Mutating a nanobody against bacterial S-adenosylmethionine decarboxylase proenzyme

A glutamine in the loop between a helix and a strand was the landmark of this site on bacterial S-adenosylmethionine decarboxylase proenzyme, touched by both the nanobody's framework and its CDR3. All structures and binding effects here were computed, and nothing was measured.

Target: MKQLGTHLVLDAWQAPQALLDDPETIRRTLTEATAAGHATLIDLHVHQFSPHGVTATATLAESHIAIHTWPEHGYFAADLFFCGRGDPRQALALLQTSLQAQRVQVREIERGFPAPCDRPSEAQAPESAVA

Starting nanobody: QVQLVETGGGLVQAGGSLRLSCAASGNTSGIISMGWFRQAPGKQRELVAAIIYGRAIKYADSVKGRFTISRDNTKGSVYLQMNSLKPEDTAVYYCAAVSAYEPDTLLLYWGRGTQVTVSS

Predicted complex (target, then binder):
Amino acid sequence: MKQLGTHLVLDAWQAPQALLDDPETIRRTLTEATAAGHATLIDLHVHQFSPHGVTATATLAESHIAIHTWPEHGYFAADLFFCGRGDPRQALALLQTSLQAQRVQVREIERGFPAPCDRPSEAQAPESAVA
Amino acid sequence: QVQLVETGGGLVQAGGSLRLSCAASGNTSGIISMGWFRQAPGKQRELVAAIIYGRAIKYADSVKGRFTISRDNTKGSVYLQMNSLKPEDTAVYYCAAVSAYEPDTLLLYWGRGTQVTVSS
């Protein structure tokens, strides 16, 4: 049974402050990551915070990419939610490479799959149904 | 745990060519991307070219049409062919690789760099 989407949630450390605090770098990076993931960019909003930090959200035909940076910590958090045929791992690799993060931890979450079974005494737990 | 060694840098006249090589050793089975960055004095290190999962190739706009990245999968080496070199290409060139250390961890490794100097 196939899930509806793949959601990558990531933490990235030891990225250069100058890259993380530059809204045009973030805009370009999300645009290029979208292309690397074989997705279609619909809309991209980038907001620079004072005194530091950038949040950006990319609406894709295949769902989204969102990022928030903490330049003062050399850190960013991002999530890539791709439905259908896109490749979020390609997009992640471009994000890490472009922002030069030394270390990334990623969790992959299947979305839109059957509900988890209840615990052991629920061996006959109902199958998740798409209604 | 990944070591990267660059070769092929040097001095060349404008319009000339160089070929950079990067050999990866150590724990190389987890490498998912390799590429080249460069840093000129006083400038931010910038991505020049990358191969990601063997499927995507990215070039900086400033080098498109002049530089070609390639990879020898049997040797685990990556190359940068640099043609029509300009003085603006003068920089230290770094090989870089991203490797999956554990299923959930990706680490970026750097070589020591090789100097490319393009004289006018």
């Amino acid at each position: 049974m196939k899930q509806l989407g793949t959601h990558l949630v990531l933490d990235a450390w030891q990225a250069p402050q100058a890259l993380l605090d530059d809204p045009e770098t973030i805009r370009r990076t999300l645009t290029e990551a979208t292309a690397a993931g074989h997705a279609t960019l619909i809309d991209l909003h980038v907001h620079q915070f004072s005194p530091h930090g950038v949040t950006a959200t990319a609406t894709l035909a295949e769902s989204h990419i969102a990022i928030h940076t903490w330049p003062e910590h050399g850190y960013f958090a991002a999530d890539l939610f791709f439905c259908g045929r896109g490749d979020p791992r390609q997009a992640l690799a471009l994000l890490q490479t472009s922002l030069q993060a030394q270390r990334v931890q990623v969790r992959e979450i299947e979305r839109g799959f059957p509900a988890p079974c209840d615990r052991p005494s629920e061996a006959q737990a109902p199958e998740s149904a798409v209604a | 745990q990944v070591q990267l060694v660059e070769t092929g840098g040097g001095l060349v006249q404008a319009g000339g060519s160089l070929r950079l090589s990067c050999a990866a050793s150590g724990n190389t089975s987890g490498i998912i991307s390799m590429g080249w960055f460069r840093q000129a004095p006083g400038k931010q290190r910038e991505l020049v070219a990358a191969i990601i999962y063997g499927r995507a190739i990215k070039y900086a706009d400033s080098v498109k049409g002049r530089f070609t990245i390639s990879r020898d999968n049997t040797k685990g080496s990556v190359y940068l062919q640099m043609n029509s070199l300009k003085p603006e290409d003068t920089a230290v060139y770094y090989c870089a690789a991203v490797s999956a250390y554990e299923p959930d961890t990706l680490l970026l490794y750097w070589g020591r760099g090789t100097q490319v100097t393009v004289s006018s």

Numbering is sequential along each chain, rather than by an antibody scheme. That glutamine was the target's Gln100. Binder CDR2 lay on the preceding helix, while CDR3 paired with the following strand. All mutations were in the binder, each design being compared with the best so far, the parent.

1. R55K/L107G. In CDR2, Arg55 grazed target Asp87 and Gln90; in CDR3, Leu107 rested on target Arg103. Predicted affinity fell. Lys55 only brushed target His38 and Gln90, Gly107 held no stable contact, and the binder shifted. Glycine may have loosened the paired strand, though neither mutation was tested alone.

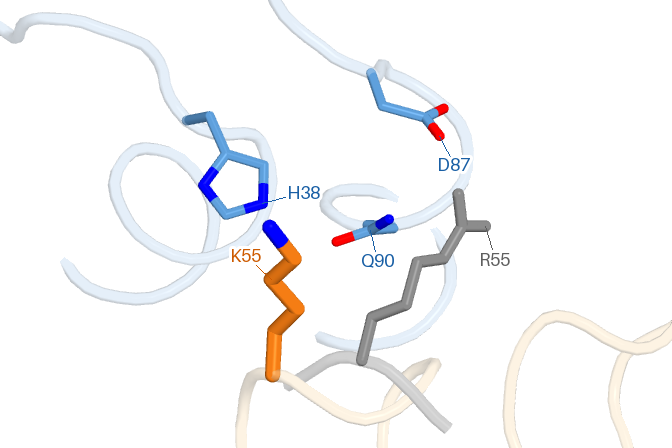
R55K near target His38, Asp87 and Gln90, with the old side chain gray, the new one orange and target residues blue. Here and below, any dashes link polar atoms that lie close in one sampled model; the text follows the consensus of the predictions, so the two can differ.

2. I52W/R55Y/A56H. Within CDR2, Ile52 lay against target Gln90 and Leu94, while Arg55 and Ala56 skimmed Gln90. The modelled interface deteriorated. Trp52 covered target Ala93, Leu94 and Thr97 and hydrogen-bonded to the Ala93 backbone, Tyr55 met His38, and His56 met Ala36. These added contacts did not explain the result.

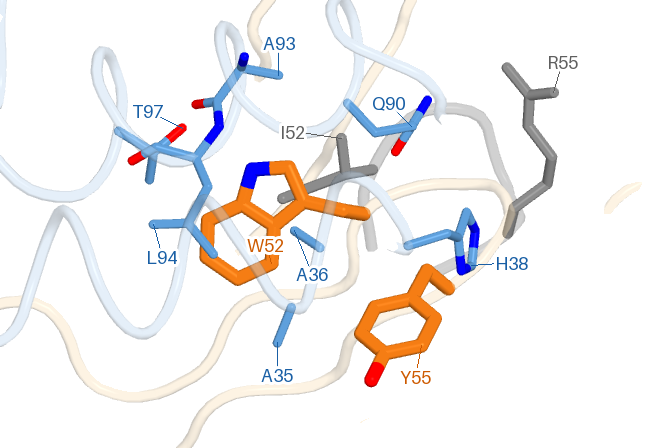
I52W and R55Y with target His38, Ala93, Leu94 and Thr97.

3. I52L/T105I. Ile52 touched target Gln90 and Leu94, and Thr105 in CDR3 touched target Arg103. Predicted affinity rose, making this the parent. Leu52 contacted target Ala93 and Leu94, with a backbone hydrogen bond to Gln90, and Ile105 kept Arg103. Leucine may have fitted the nonpolar helix face better, or isoleucine may have suited the arginine's aliphatic stem.

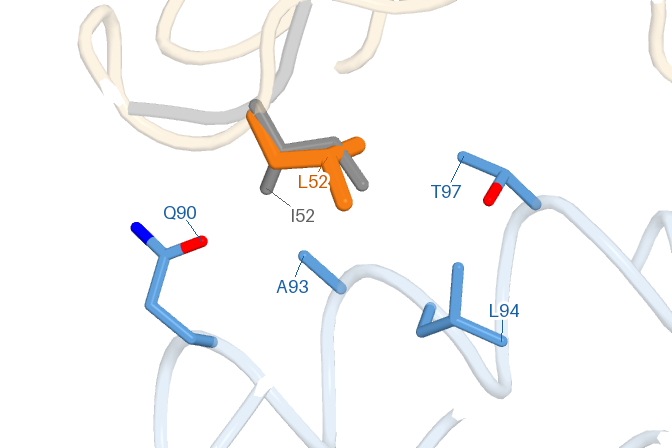
I52L beside target Gln90, Ala93 and Leu94.

4. L52V/D104Y/L108A. Leu52 sat on the target helix. In CDR3, Asp104 paired its backbone with target Val106, and Leu108 covered target Gln100, Ala101 and Gln102. The result was a predicted loss. Strand pairing survived, but Val52 lacked the bond to Gln90 and Ala108 reached only Gln102. The shorter side chains possibly left the interface underfilled.

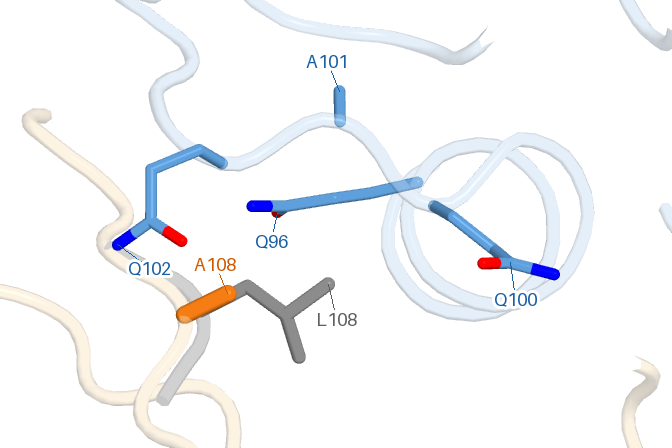
L108A near target Gln100, Ala101 and Gln102.

5. V98L/D104L/L106W. In CDR3, Val98 touched target Gln96, Asp104 paired with target Val106, and Leu106 nestled against target Leu92 and Val104. Predicted affinity held about level, so the parent stayed. The binder moved: Leu98 met target Ala93, Leu104 paired with target Glu108, and Trp106 paired with target Val106 while reaching Leu8, Arg89 and Leu92. The pairing had slid along the strand, apparently trading one fit for a comparable one.

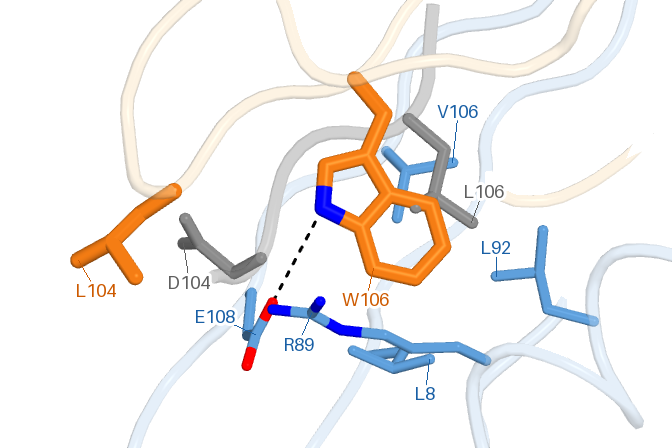
L106W and D104L with target Leu8, Arg89, Leu92, Val106 and Glu108, the old binder overlaid on the new pose.

6. L106A. Leu106 contacted target Leu92 and Val104, and its backbone hydrogen-bonded to Gln96 and Val104. Predicted affinity decreased. Ala106 kept the bonds but lost the nonpolar packing. Elsewhere, binder Tyr53 left target Arg89 and Ala93, and binder Trp110 lost its bond to Gln102, so the cost may have been partly indirect.

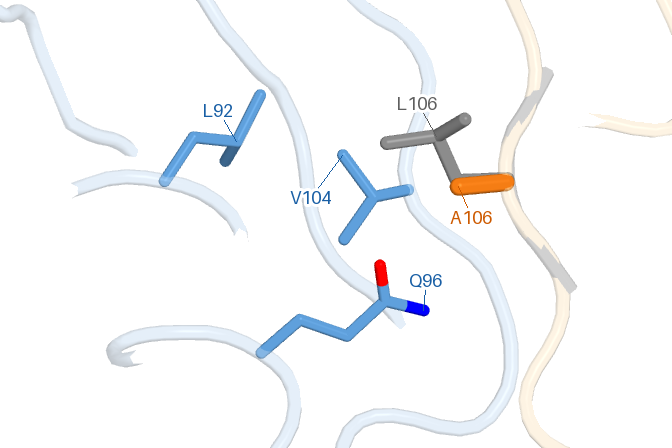
L106A beside target Leu92, Gln96 and Val104.

7. L106F/L107F. Leu106 lay on target Leu92 and Val104, and Leu107 on Arg103. This design brought a predicted loss. Phe106 kept the backbone bonds but leaned on target Val106 instead; Phe107 retained Arg103, while binder Ile105 lost it. The rings perhaps fitted poorly in this strand alignment.

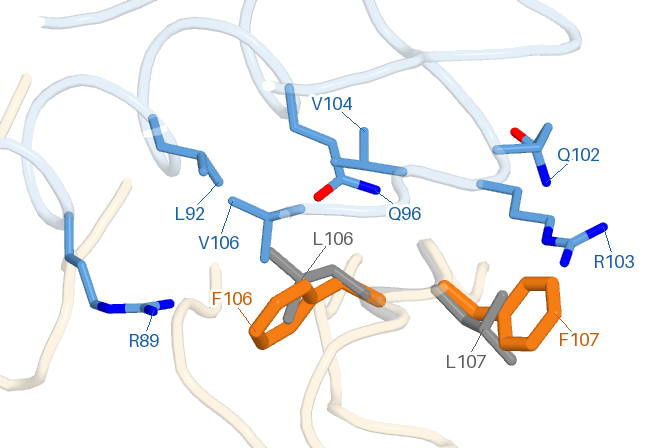
L106F and L107F with target Leu92, Arg103, Val104 and Val106.

8. A56Y. Ala56 in CDR2 only just reached target Gln90. The modelled interface improved, and this became the parent. Tyr56 spread over target Ala35, Ala36 and Leu94, probably burying a nonpolar patch across neighbouring helices that alanine could not reach. Binder Ile32 also gained target Ala93, and binder Ser33 bonded to Thr97.

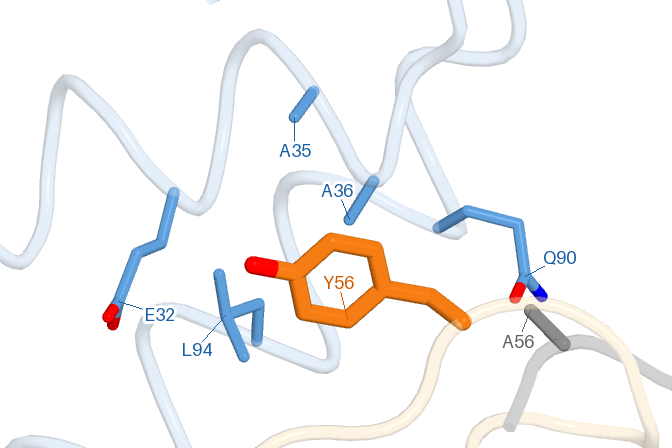
A56Y beside target Ala35, Ala36 and Leu94.

9. Y56F/L108V. Tyr56 covered that patch, and Leu108 spanned target Gln100 to Gln102. Predicted affinity dropped. Phe56 kept the patch and added target Glu32, whereas Val108 held only Gln102, and binder Phe37 left target Thr97. Either the missing hydroxyl or the short, branched valine could have been responsible.

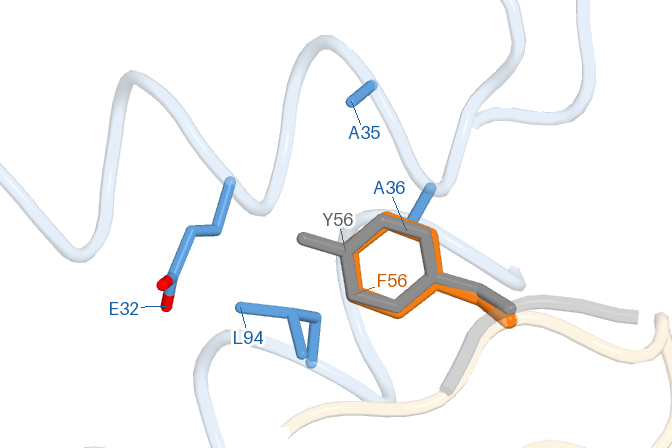
Y56F with target Glu32, Ala35, Ala36 and Leu94.

10. L108N. Leu108 lay along target Gln100 and Ala101 and paired with Gln102. Predicted affinity was essentially unchanged, and the parent remained. Asn108 kept the Gln102 contacts but gave up the others, while binder Arg45 gained a hydrogen bond to Gln100. Backbone pairing seemingly mattered more here than leucine's packing, so that lost packing alone hardly explained designs 4 and 9.

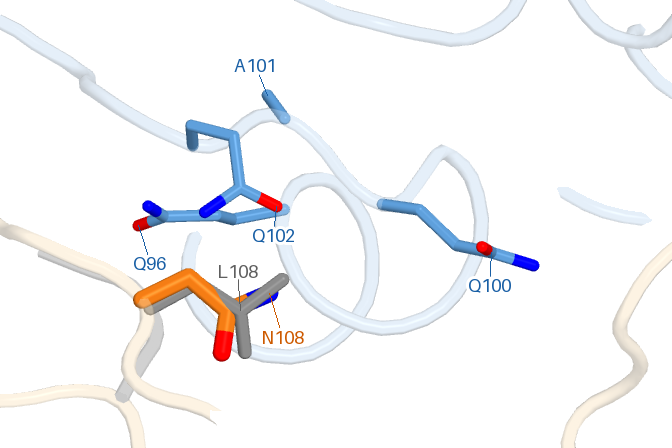
L108N near target Gln100, Ala101 and Gln102.

11. L106A. The mutation from design 6 returned, now alongside Tyr56, again removing the leucine that touched target Leu92 and Val104. Predicted affinity stayed about the same, and the mutation was not kept. Ala106 retained its backbone bonds, and this time nothing else was lost. Leucine's value evidently depended on context, perhaps because Tyr56 steadied the binder.

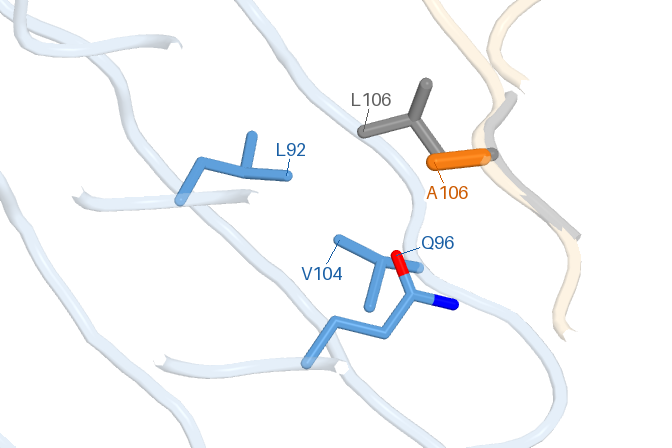
L106A with target Leu92, Gln96 and Val104.

12. Y56R. Tyr56 rested on target Ala35, Ala36 and Leu94. The modelled interface deteriorated. Arg56 held only Ala36, and the binder's Ile32 and Ser33 contacts disappeared. A flexible, charged side chain was probably a poor cover for this nonpolar surface.

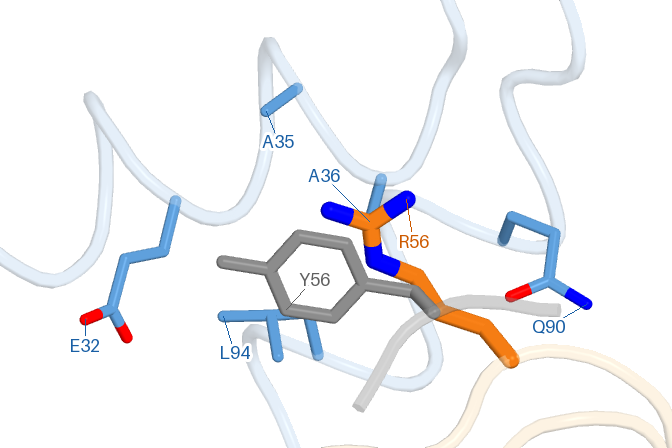
Y56R beside target Ala35, Ala36 and Leu94.

13. I32V. Ile32 in CDR1 touched target Ala93. There was no clear predicted change, so the parent stood. Val32 had no lasting contact, and binder Tyr56 lost target Leu94, but binder Tyr53 picked up Arg89 and Gln90. The isoleucine contact appeared dispensable.

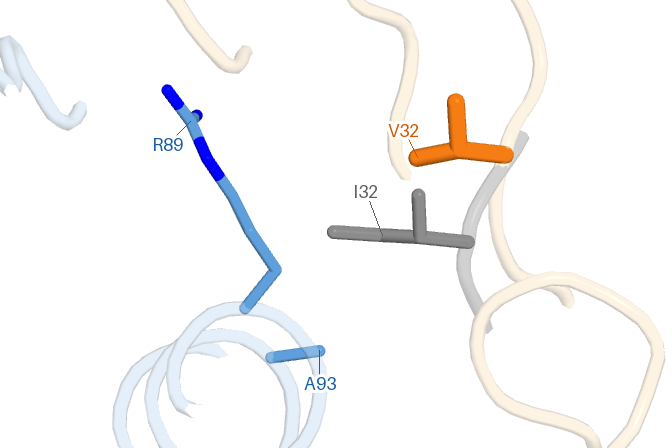
I32V near target Arg89 and Ala93.

14. S33R/L52E/L108I. Ser33 in CDR1 hydrogen-bonded to target Thr97, Leu52 covered target Gln90, Ala93 and Leu94, and Leu108 spanned Gln100 to Gln102. Predicted affinity fell sharply. Arg33 pressed on Ala93 and Thr97, Glu52 kept only Gln90, and Ile108 gained Gln96 but lost packing and a hydrogen bond at Gln102. Placing charges on a largely nonpolar helix face was a plausible cause, though no mutation was isolated.

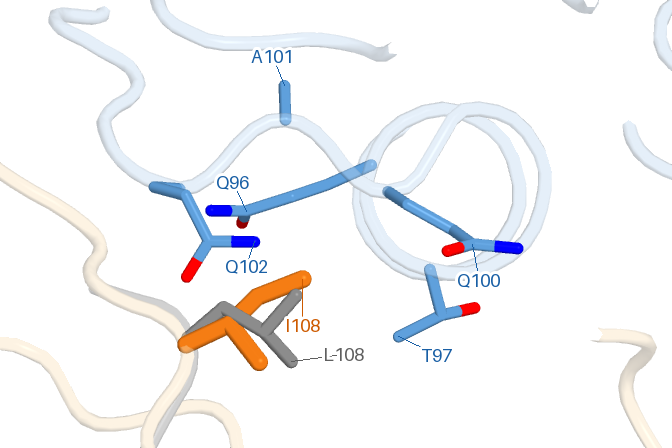
L108I with target Gln96, Gln100, Ala101 and Gln102.

15. K58H/V98I/L108M. Lys58 in CDR2 formed a salt bridge with target Glu32 and a hydrogen bond with Ser98; Val98 touched target Gln96, and Leu108 spanned Gln100 to Gln102. Predicted affinity increased, and all three were kept. His58 lay against target Glu32 and Leu94, while Ile98 and Met108 both reached Thr97, as did binder Leu47. Fuller burial of the helix may have outweighed the lost salt bridge, but the credit belonged to the set.

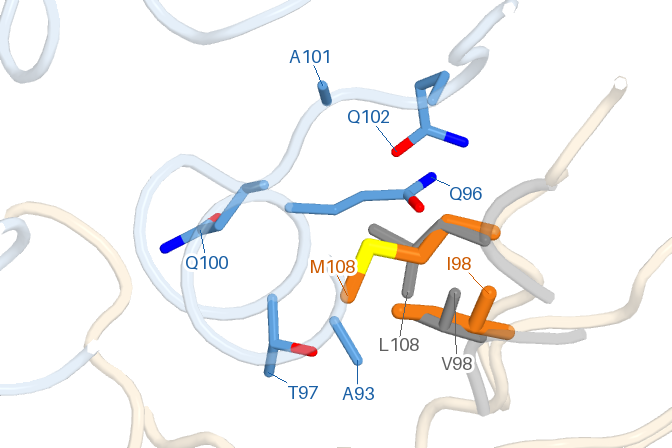
L108M and V98I around target Gln96, Thr97, Gln100 and Gln102.

Design 15 was the best overall, carrying I52L/A56Y/K58H/V98I/T105I/L108M. Its interface was confidently modelled, and its predicted affinity was far above the start's.

Final nanobody: QVQLVETGGGLVQAGGSLRLSCAASGNTSGIISMGWFRQAPGKQRELVAAILYGRYIHYADSVKGRFTISRDNTKGSVYLQMNSLKPEDTAVYYCAAISAYEPDILLMYWGRGTQVTVSS

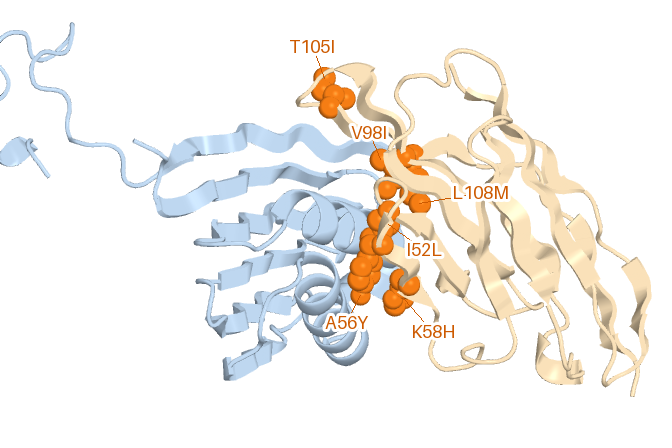
The final complex, with the target pale blue, the binder pale orange and side chains that differ from the start as orange spheres.

The predictions favored CDR3 backbone pairing with target Gln102, Val104 and Val106, plus framework contacts around Gln100. For binder side chains, the clearest preference was tyrosine at 56, over target Ala35 and Ala36. Leucine at 52 and histidine at 58 near target Leu94, isoleucine at 98 and methionine at 108 over Thr97, and isoleucine at 105 on Arg103 were favored only in combination. Leucine was the safest choice at 106, although alanine was tolerated alongside Tyr56.

The predictions argued against arginine at 56 and, less directly, against charges at 33 and 52, glycine at 107, paired phenylalanines at 106 and 107, and crowding CDR2 with several large rings at once.